Engineer: The target is large ribosomal subunit protein uL6.

Target sequence: MSRIGKAPIEIPAGVEVTVEGNLVRVKGPKGELSREIHPAMSITIENGALRVSRPSDEREHKALHGLTRTLIANMVEGVTKGYSKTLELVGTGYRAAKTGNQLTLSVGYSHPVVFNPPPGIEFQVPAPNQVIVAGIDKQLVGQVAADIRATRPPEPYLGKGIKYAGEHIRRKVGKAGK

Starting minibinder sequence: DEEDEEELERLIEEHERLLQQMKENEEQGGEISDGEEDRQAIEAYRLYQQFMELHRRRARRQQ

The two are predicted to dock like this:
Amino acid sequence: MSRIGKAPIEIPAGVEVTVEGNLVRVKGPKGELSREIHPAMSITIENGALRVSRPSDEREHKALHGLTRTLIANMVEGVTKGYSKTLELVGTGYRAAKTGNQLTLSVGYSHPVVFNPPPGIEFQVPAPNQVIVAGIDKQLVGQVAADIRATRPPEPYLGKGIKYAGEHIRRKVGKAGK
Amino acid sequence: DEEDEEELERLIEEHERLLQQMKENEEQGGEISDGEEDRQAIEAYRLYQQFMELHRRRARRQQ
């Protein structure tokens, strides 16, 4: 395996990738995404695979190379499979609800916290203690999920708050509780 | 311009820290929480945006 070669990104059937200048557009069954790439990077598409090339092994070019490849790979996966993140609300009286497209959280504040989904994001509330954030843009899905979690992050004593499904929360035992 | 060079070095260092974290996760069998995967993806995108903004700023200064 070459130190300068990254594995090419396989372009699945049903996905179309076009490059116009520094703009990369990726269209698939679930939608279309586009991103401007750093002009130092070069994109080639051959035999159903996409390769990102850098002009040198300088640290800046290596960083841009990896970041650019990751962004494009995520776009391809997003328009084919999509992304979702599941959040869990832990704590008595903590609950989520969906009104129209809005997510409303009751997590111990004097008023509910309301989130409007940005374009390309859908909220789902399959149970009062569960929120699903779904979309085709991996970074946007992750950011929205992180913003929701940040409303009331899990606290270390009782674990109350909003956590990612399957997230391990480090717990502390209170001195008085011993 | 000196500020730009300092910012570039900071972005490179942040990216290298991110790569090291991803490498450590890979050595542990690639088992990471959904939250950690999201944080890495968010951080990668933020770094990319900052590299792009720095490029645009430096391009304007060279005119």

Analyst: However believable, the structures and binding effects here are all computed, not measured.

Engineer: The first step is I42->V in the binder. How does it fare?

Analyst: It scores level with the start, which remains the current lead. Isoleucine on helix 2 rests against target Q143. Valine, smaller but similarly branched, keeps that contact and also meets G142.

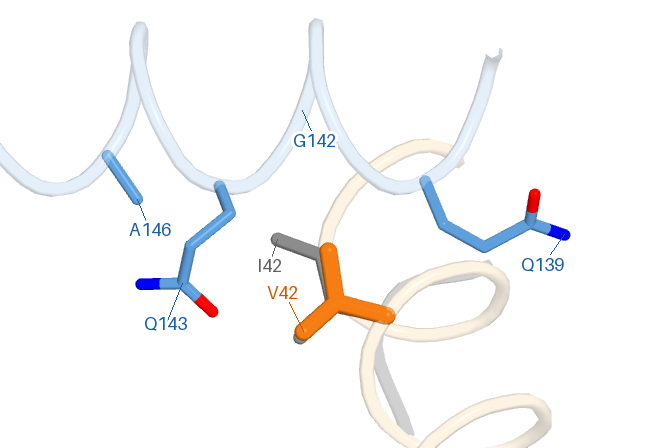
I42->V beside target Q139, G142 and Q143, with the old side chain gray, the new one orange and target residues blue. Dashes in these pictures mark polar contacts in a single prediction; the text goes by what most predictions agree on, which may be fewer bonds.

Engineer: What about L8->Y, on helix 1?

Analyst: That is expected to reduce affinity, so leucine stays. Both side chains lie against target E60, while binder Y48 trades a hydrogen bond to the target's E36 backbone for one to T68. These contacts don't clearly explain the loss.

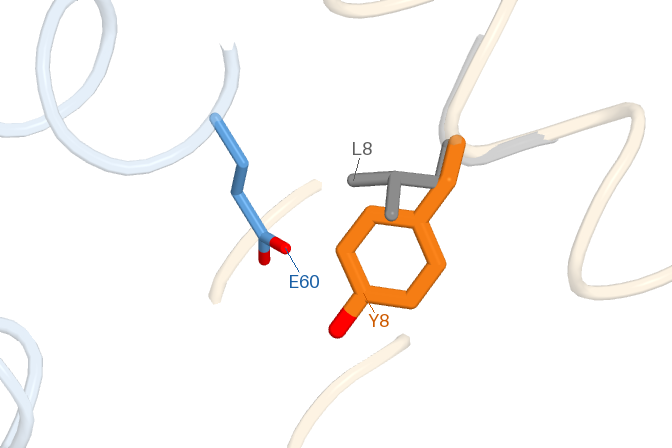
L8->Y next to target E60.

Engineer: And E9->D together with F51->I?

Analyst: The pair scores far below the current lead and is dropped. Binder E9 forms a salt bridge with target R59, and binder F51 sits against target A63, L64 and L67. The variant cannot be placed reliably on the target, and neither substitution can be singled out.

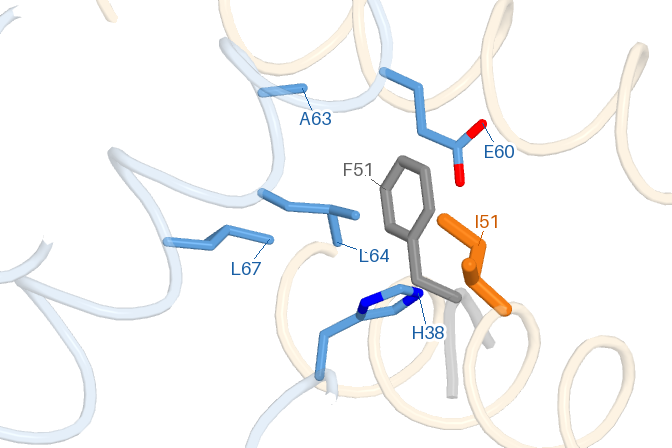
F51->I among target A63, L64 and L67.

Engineer: What happens with I12->R and D38->W?

Analyst: Together they are predicted to be harmful and aren't kept. Arginine touches target R59 and E60, as isoleucine does. Tryptophan spreads across target Y83, K85, K138, V141 and G142 but gives up aspartate's salt bridge to K85, which binder D34 now makes. The cost may come from a positive charge near R59, a lost polar group at 38, or both.

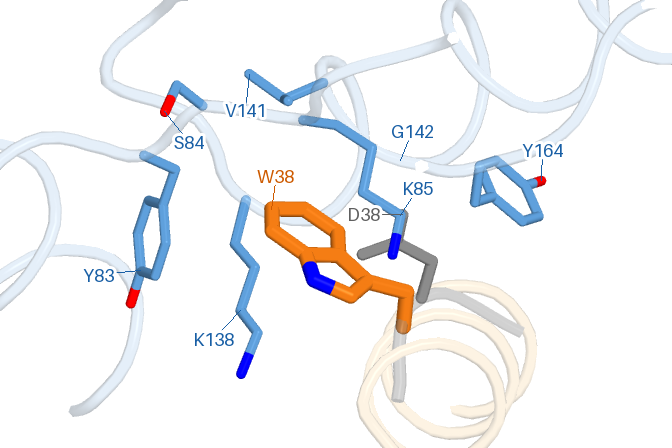
D38->W near target Y83, K85, K138, V141 and G142.

Engineer: How does E9->Q do?

Analyst: It is predicted to be harmless, with no gain, so E9 stays. The salt bridge to target R59 fades to a glancing contact, suggesting that this charge pair contributes little.

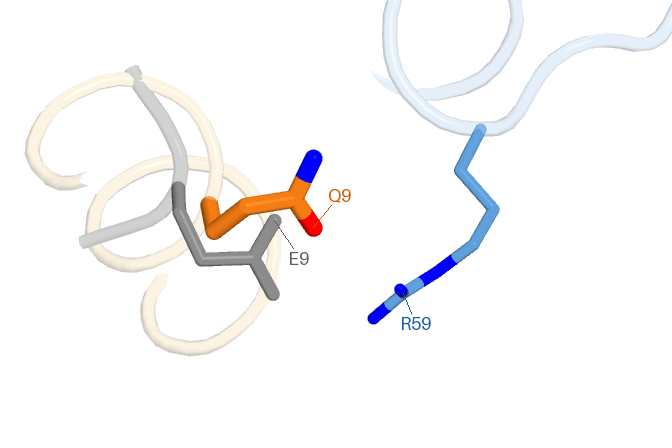
E9->Q beside target R59.

Engineer: What does A44->L do, on helix 2?

Analyst: It is expected to enhance affinity, and this variant becomes the current lead. Alanine hardly reaches target L67, whereas leucine lies against L67, T70 and L71, probably covering that largely nonpolar helix face better. Elsewhere, binder D34 engages target K85, binder Y45 leaves target L71, and binder Y48 loses its bond to the target's E36 backbone.

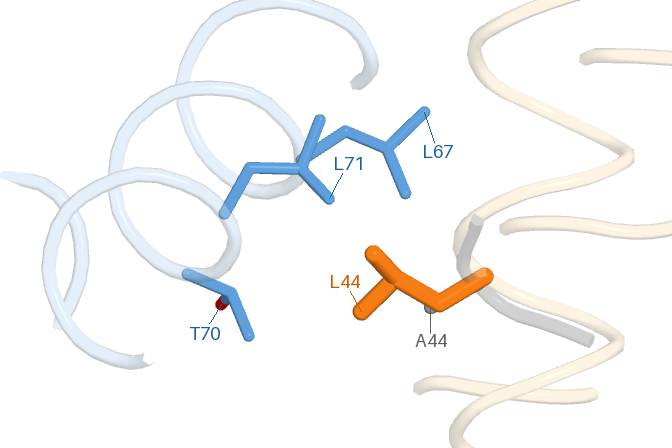
A44->L facing target L67, T70 and L71.

Engineer: With L44 in place, what about D34->A and D38->N?

Analyst: Predicted affinity is about unchanged, and both aspartates stay. Alanine gives up D34's salt bridge and backbone hydrogen bond to target K85. Asparagine also loses a bridge to K85, but keeps the hydrogen bond to target Y164 and adds one to the G142 backbone. Binder E37 and A41 lose touch with target K138. Negative charge at 34 and 38 appears dispensable.

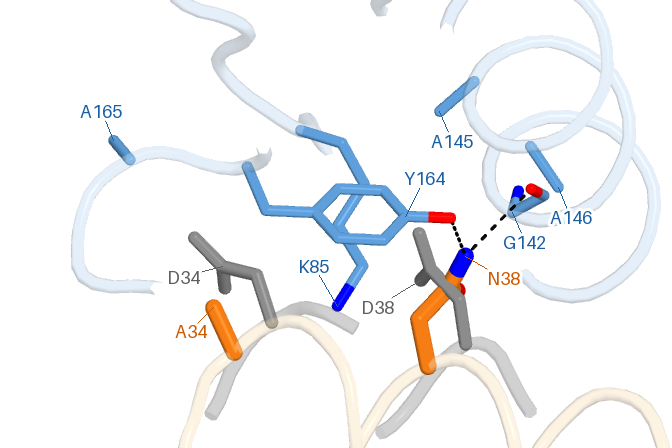
D34->A and D38->N near target K85, G142 and Y164.

Engineer: The next step pairs E9->A with Y45->R. What is the result?

Analyst: It scores about even with the current lead, which stands. Alanine loses the bridge to target R59. Arginine keeps tyrosine's contact with target Q139 but not with R35. Binder A41 gains target Q139, while binder L44 slips off target L67. Neither replaced side chain looks essential.

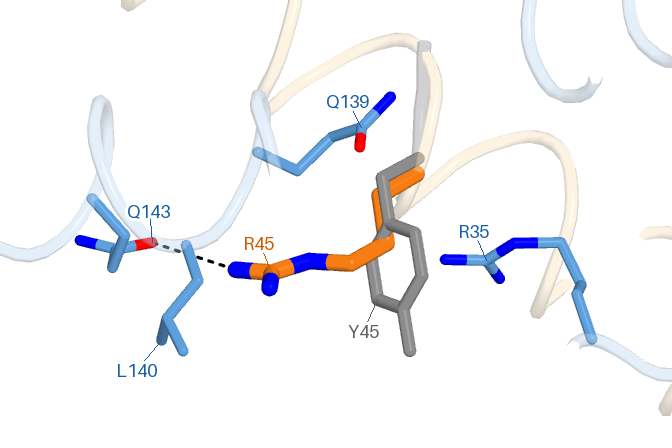
Y45->R near target R35 and Q139.

Engineer: And E16->H with I42->T?

Analyst: This pair is expected to reduce affinity sharply and is set aside. Histidine loses E16's salt bridge to target R59 and finds no lasting partner. Isoleucine rests on target G142 and Q143, while the more polar threonine only grazes Q139 and Q143. Binder D34 also loses its backbone bond to target K85. Either substitution could be responsible.

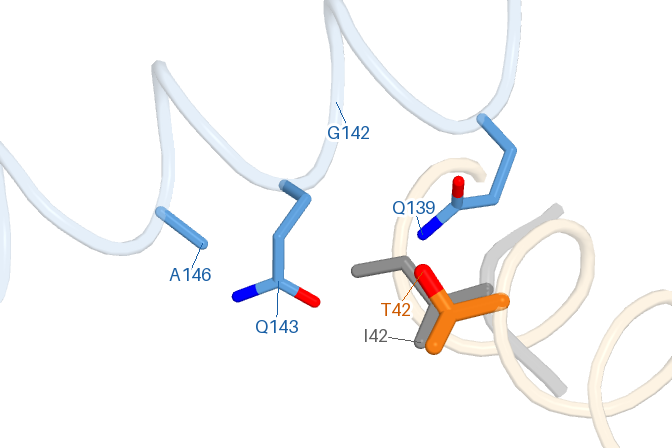
I42->T beside target Q139, G142 and Q143.

Engineer: What about E16->Q alone?

Analyst: That is predicted to be neutral, so E16 remains. Glutamine only brushes target R59, so losing this salt bridge is unlikely by itself to explain the previous step. Histidine specifically, threonine at 42, or their combination is a likelier cause.

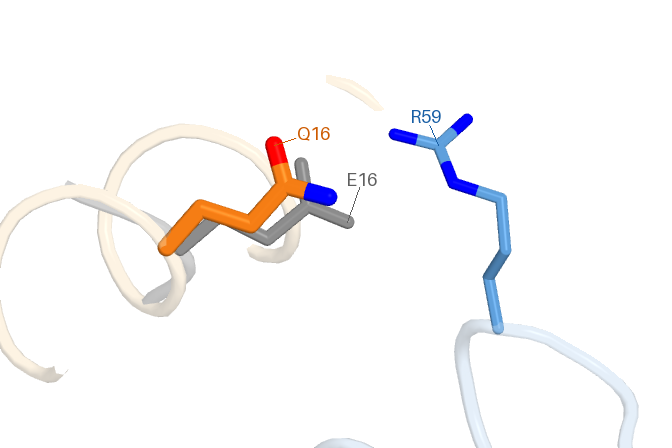
E16->Q next to target R59.

Engineer: How do E9->D and I42->L fare together?

Analyst: They score far below the current lead and are discarded. The shorter aspartate no longer holds target R59. Leucine shifts from isoleucine's target partners, G142 and Q143, to Q139 and Q143, and binder D34 lets go of target K85. Both steps containing E9->D fare very poorly, but neither isolates it, and glutamine and alanine lose the same bridge without evident cost.

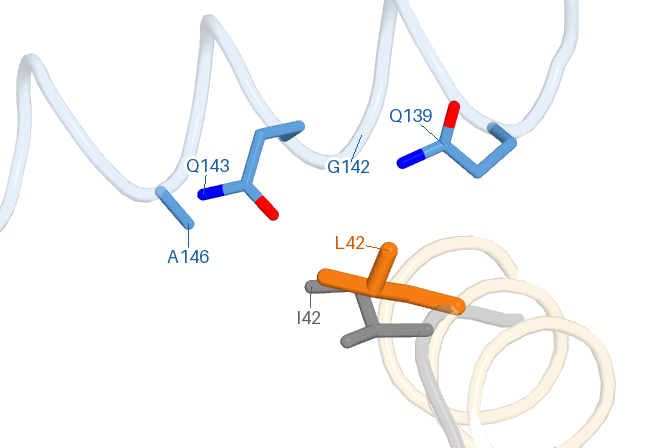
I42->L near target Q139, G142 and Q143.

Engineer: What does F51->W do?

Analyst: It is predicted to be very harmful, so phenylalanine stays. F51 nestles against target L64 and L67, whereas the tryptophan variant has no dependable binding arrangement. The larger ring may not fit this nonpolar patch.

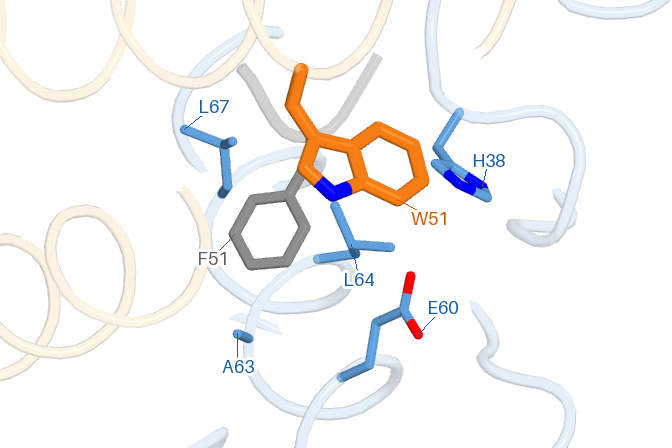
F51->W among target H38, L64 and L67.

Engineer: And Y48->R?

Analyst: Expected affinity falls steeply, and the substitution is rejected. Tyrosine lies among target I37, H38, L67, T68 and L71, hydrogen bonding to T68 and the H38 backbone. With arginine, the binder's placement is uncertain. A flexible, charged side chain probably suits this partly nonpolar site poorly.

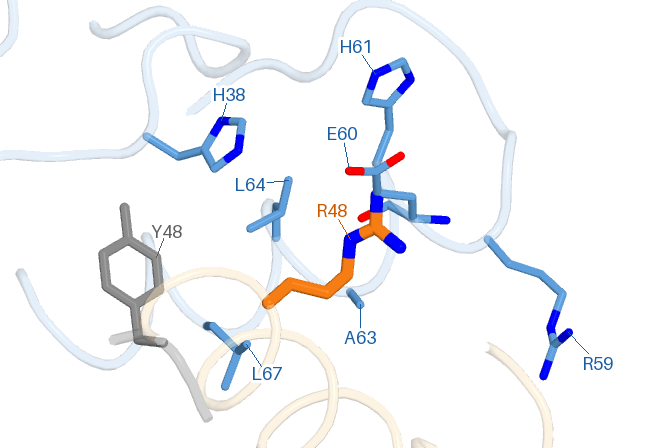
Y48->R, overlaid on the earlier design's pose, with target H38, L64 and L67.

Engineer: What comes of L8->I plus E16->R?

Analyst: The combination scores below the current lead and isn't kept. Isoleucine preserves leucine's contact with target E60. Arginine loses E16's bridge to target R59 and makes no stable contact. Repulsion between the arginines is plausible, though an effect at position 8 can't be excluded.

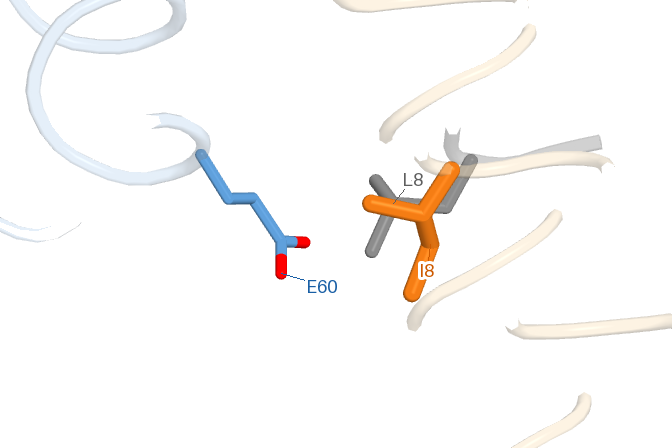
L8->I beside target E60.

Engineer: How about D38->L?

Analyst: It is expected to reduce affinity, so D38 stays. Leucine still meets target K85, G142 and Y164, but forms neither the salt bridge to K85 nor the hydrogen bond to Y164. Binder D34 also loses its backbone bond to K85. Since asparagine is tolerated alongside D34->A, hydrogen bonding probably matters more here than charge.

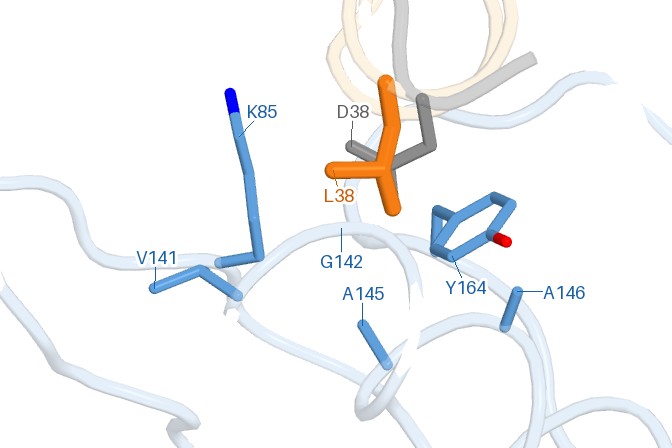
D38->L near target K85, G142 and Y164.

Engineer: What happens with Y45->N and Y48->H?

Analyst: The pair is predicted to be helpful, and both join the current lead. Asparagine turns tyrosine's contact with target R35 into a hydrogen bond and stays against Q139. Histidine keeps target I37, L67 and L71 as neighbors, but bonds to the E36 backbone instead of T68 and the H38 backbone. Binder M52 also reaches target P39. Compact polar groups may fit better here, though the credit can't be divided.

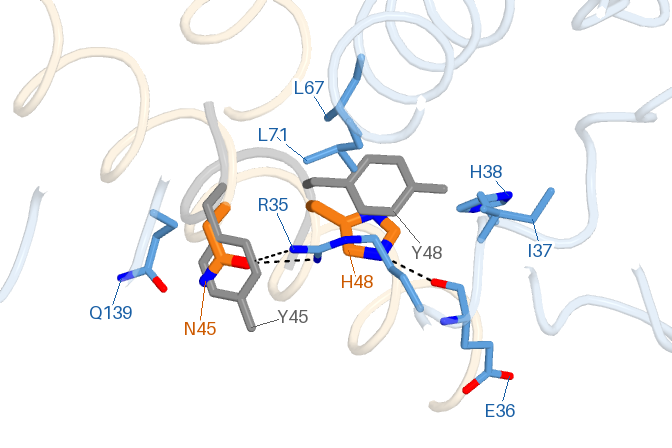
Y45->N and Y48->H among target R35, E36, I37, L71 and Q139.

Engineer: And H15->S, on helix 1?

Analyst: It scores above the current lead and is carried forward. Histidine touches target A63 and L67 and bonds to the A63 backbone, while serine keeps only L67. Binder L19 now settles against A63 and L67, as binder H48 leaves L67. The smaller residue may make room for leucine's nonpolar contact, outweighing the lost hydrogen bond.

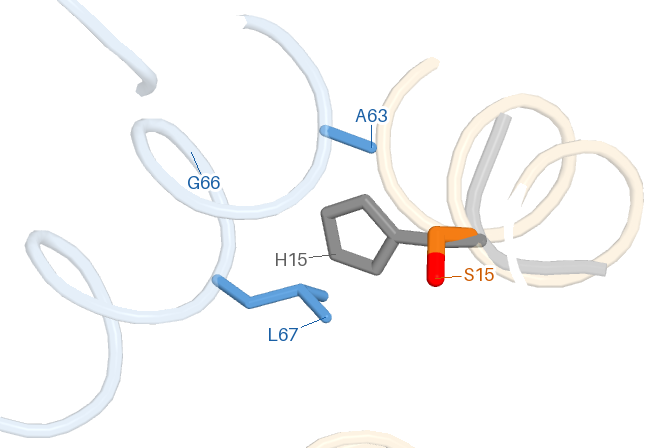
H15->S beside target A63, G66 and L67.

Engineer: Which design ranks highest overall?

Analyst: The one carrying H15->S, A44->L, Y45->N and Y48->H. It scores far above the start, and its interface is predicted with confidence.

Its sequence: DEEDEEELERLIEESERLLQQMKENEEQGGEISDGEEDRQAIELNRLHQQFMELHRRRARRQQ

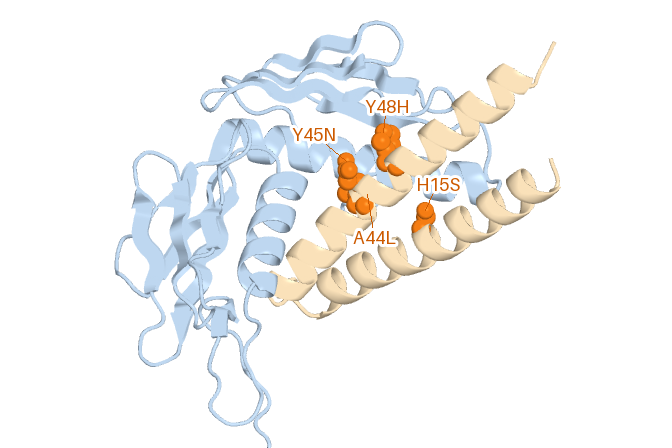
The whole final complex, with the target pale blue, the binder pale orange and side chains that differ from the start as orange spheres.

Engineer: What does this target want from a binder?

Analyst: The predictions favor nonpolar coverage of the target helix spanning A63 to L71, supplied by binder L19, L44 and F51, with a small residue at 15 apparently leaving room. Beside that patch, they favor binder N45 and H48 as a pair, hydrogen bonding to target R35 and the E36 backbone. Binder position 38 suits a polar side chain that can bond to target Y164, and 42 suits isoleucine or valine. The salt bridges from binder E9 and E16 to target R59 each seem optional.

They disfavor tryptophan at binder position 51, arginine at 48, leucine at 38 and tyrosine at 8. Aspartate at 9, arginine at 12, histidine or arginine at 16, tryptophan at 38, threonine or leucine at 42, and isoleucine at 8 or 51 also warrant caution, though that evidence comes only from paired substitutions.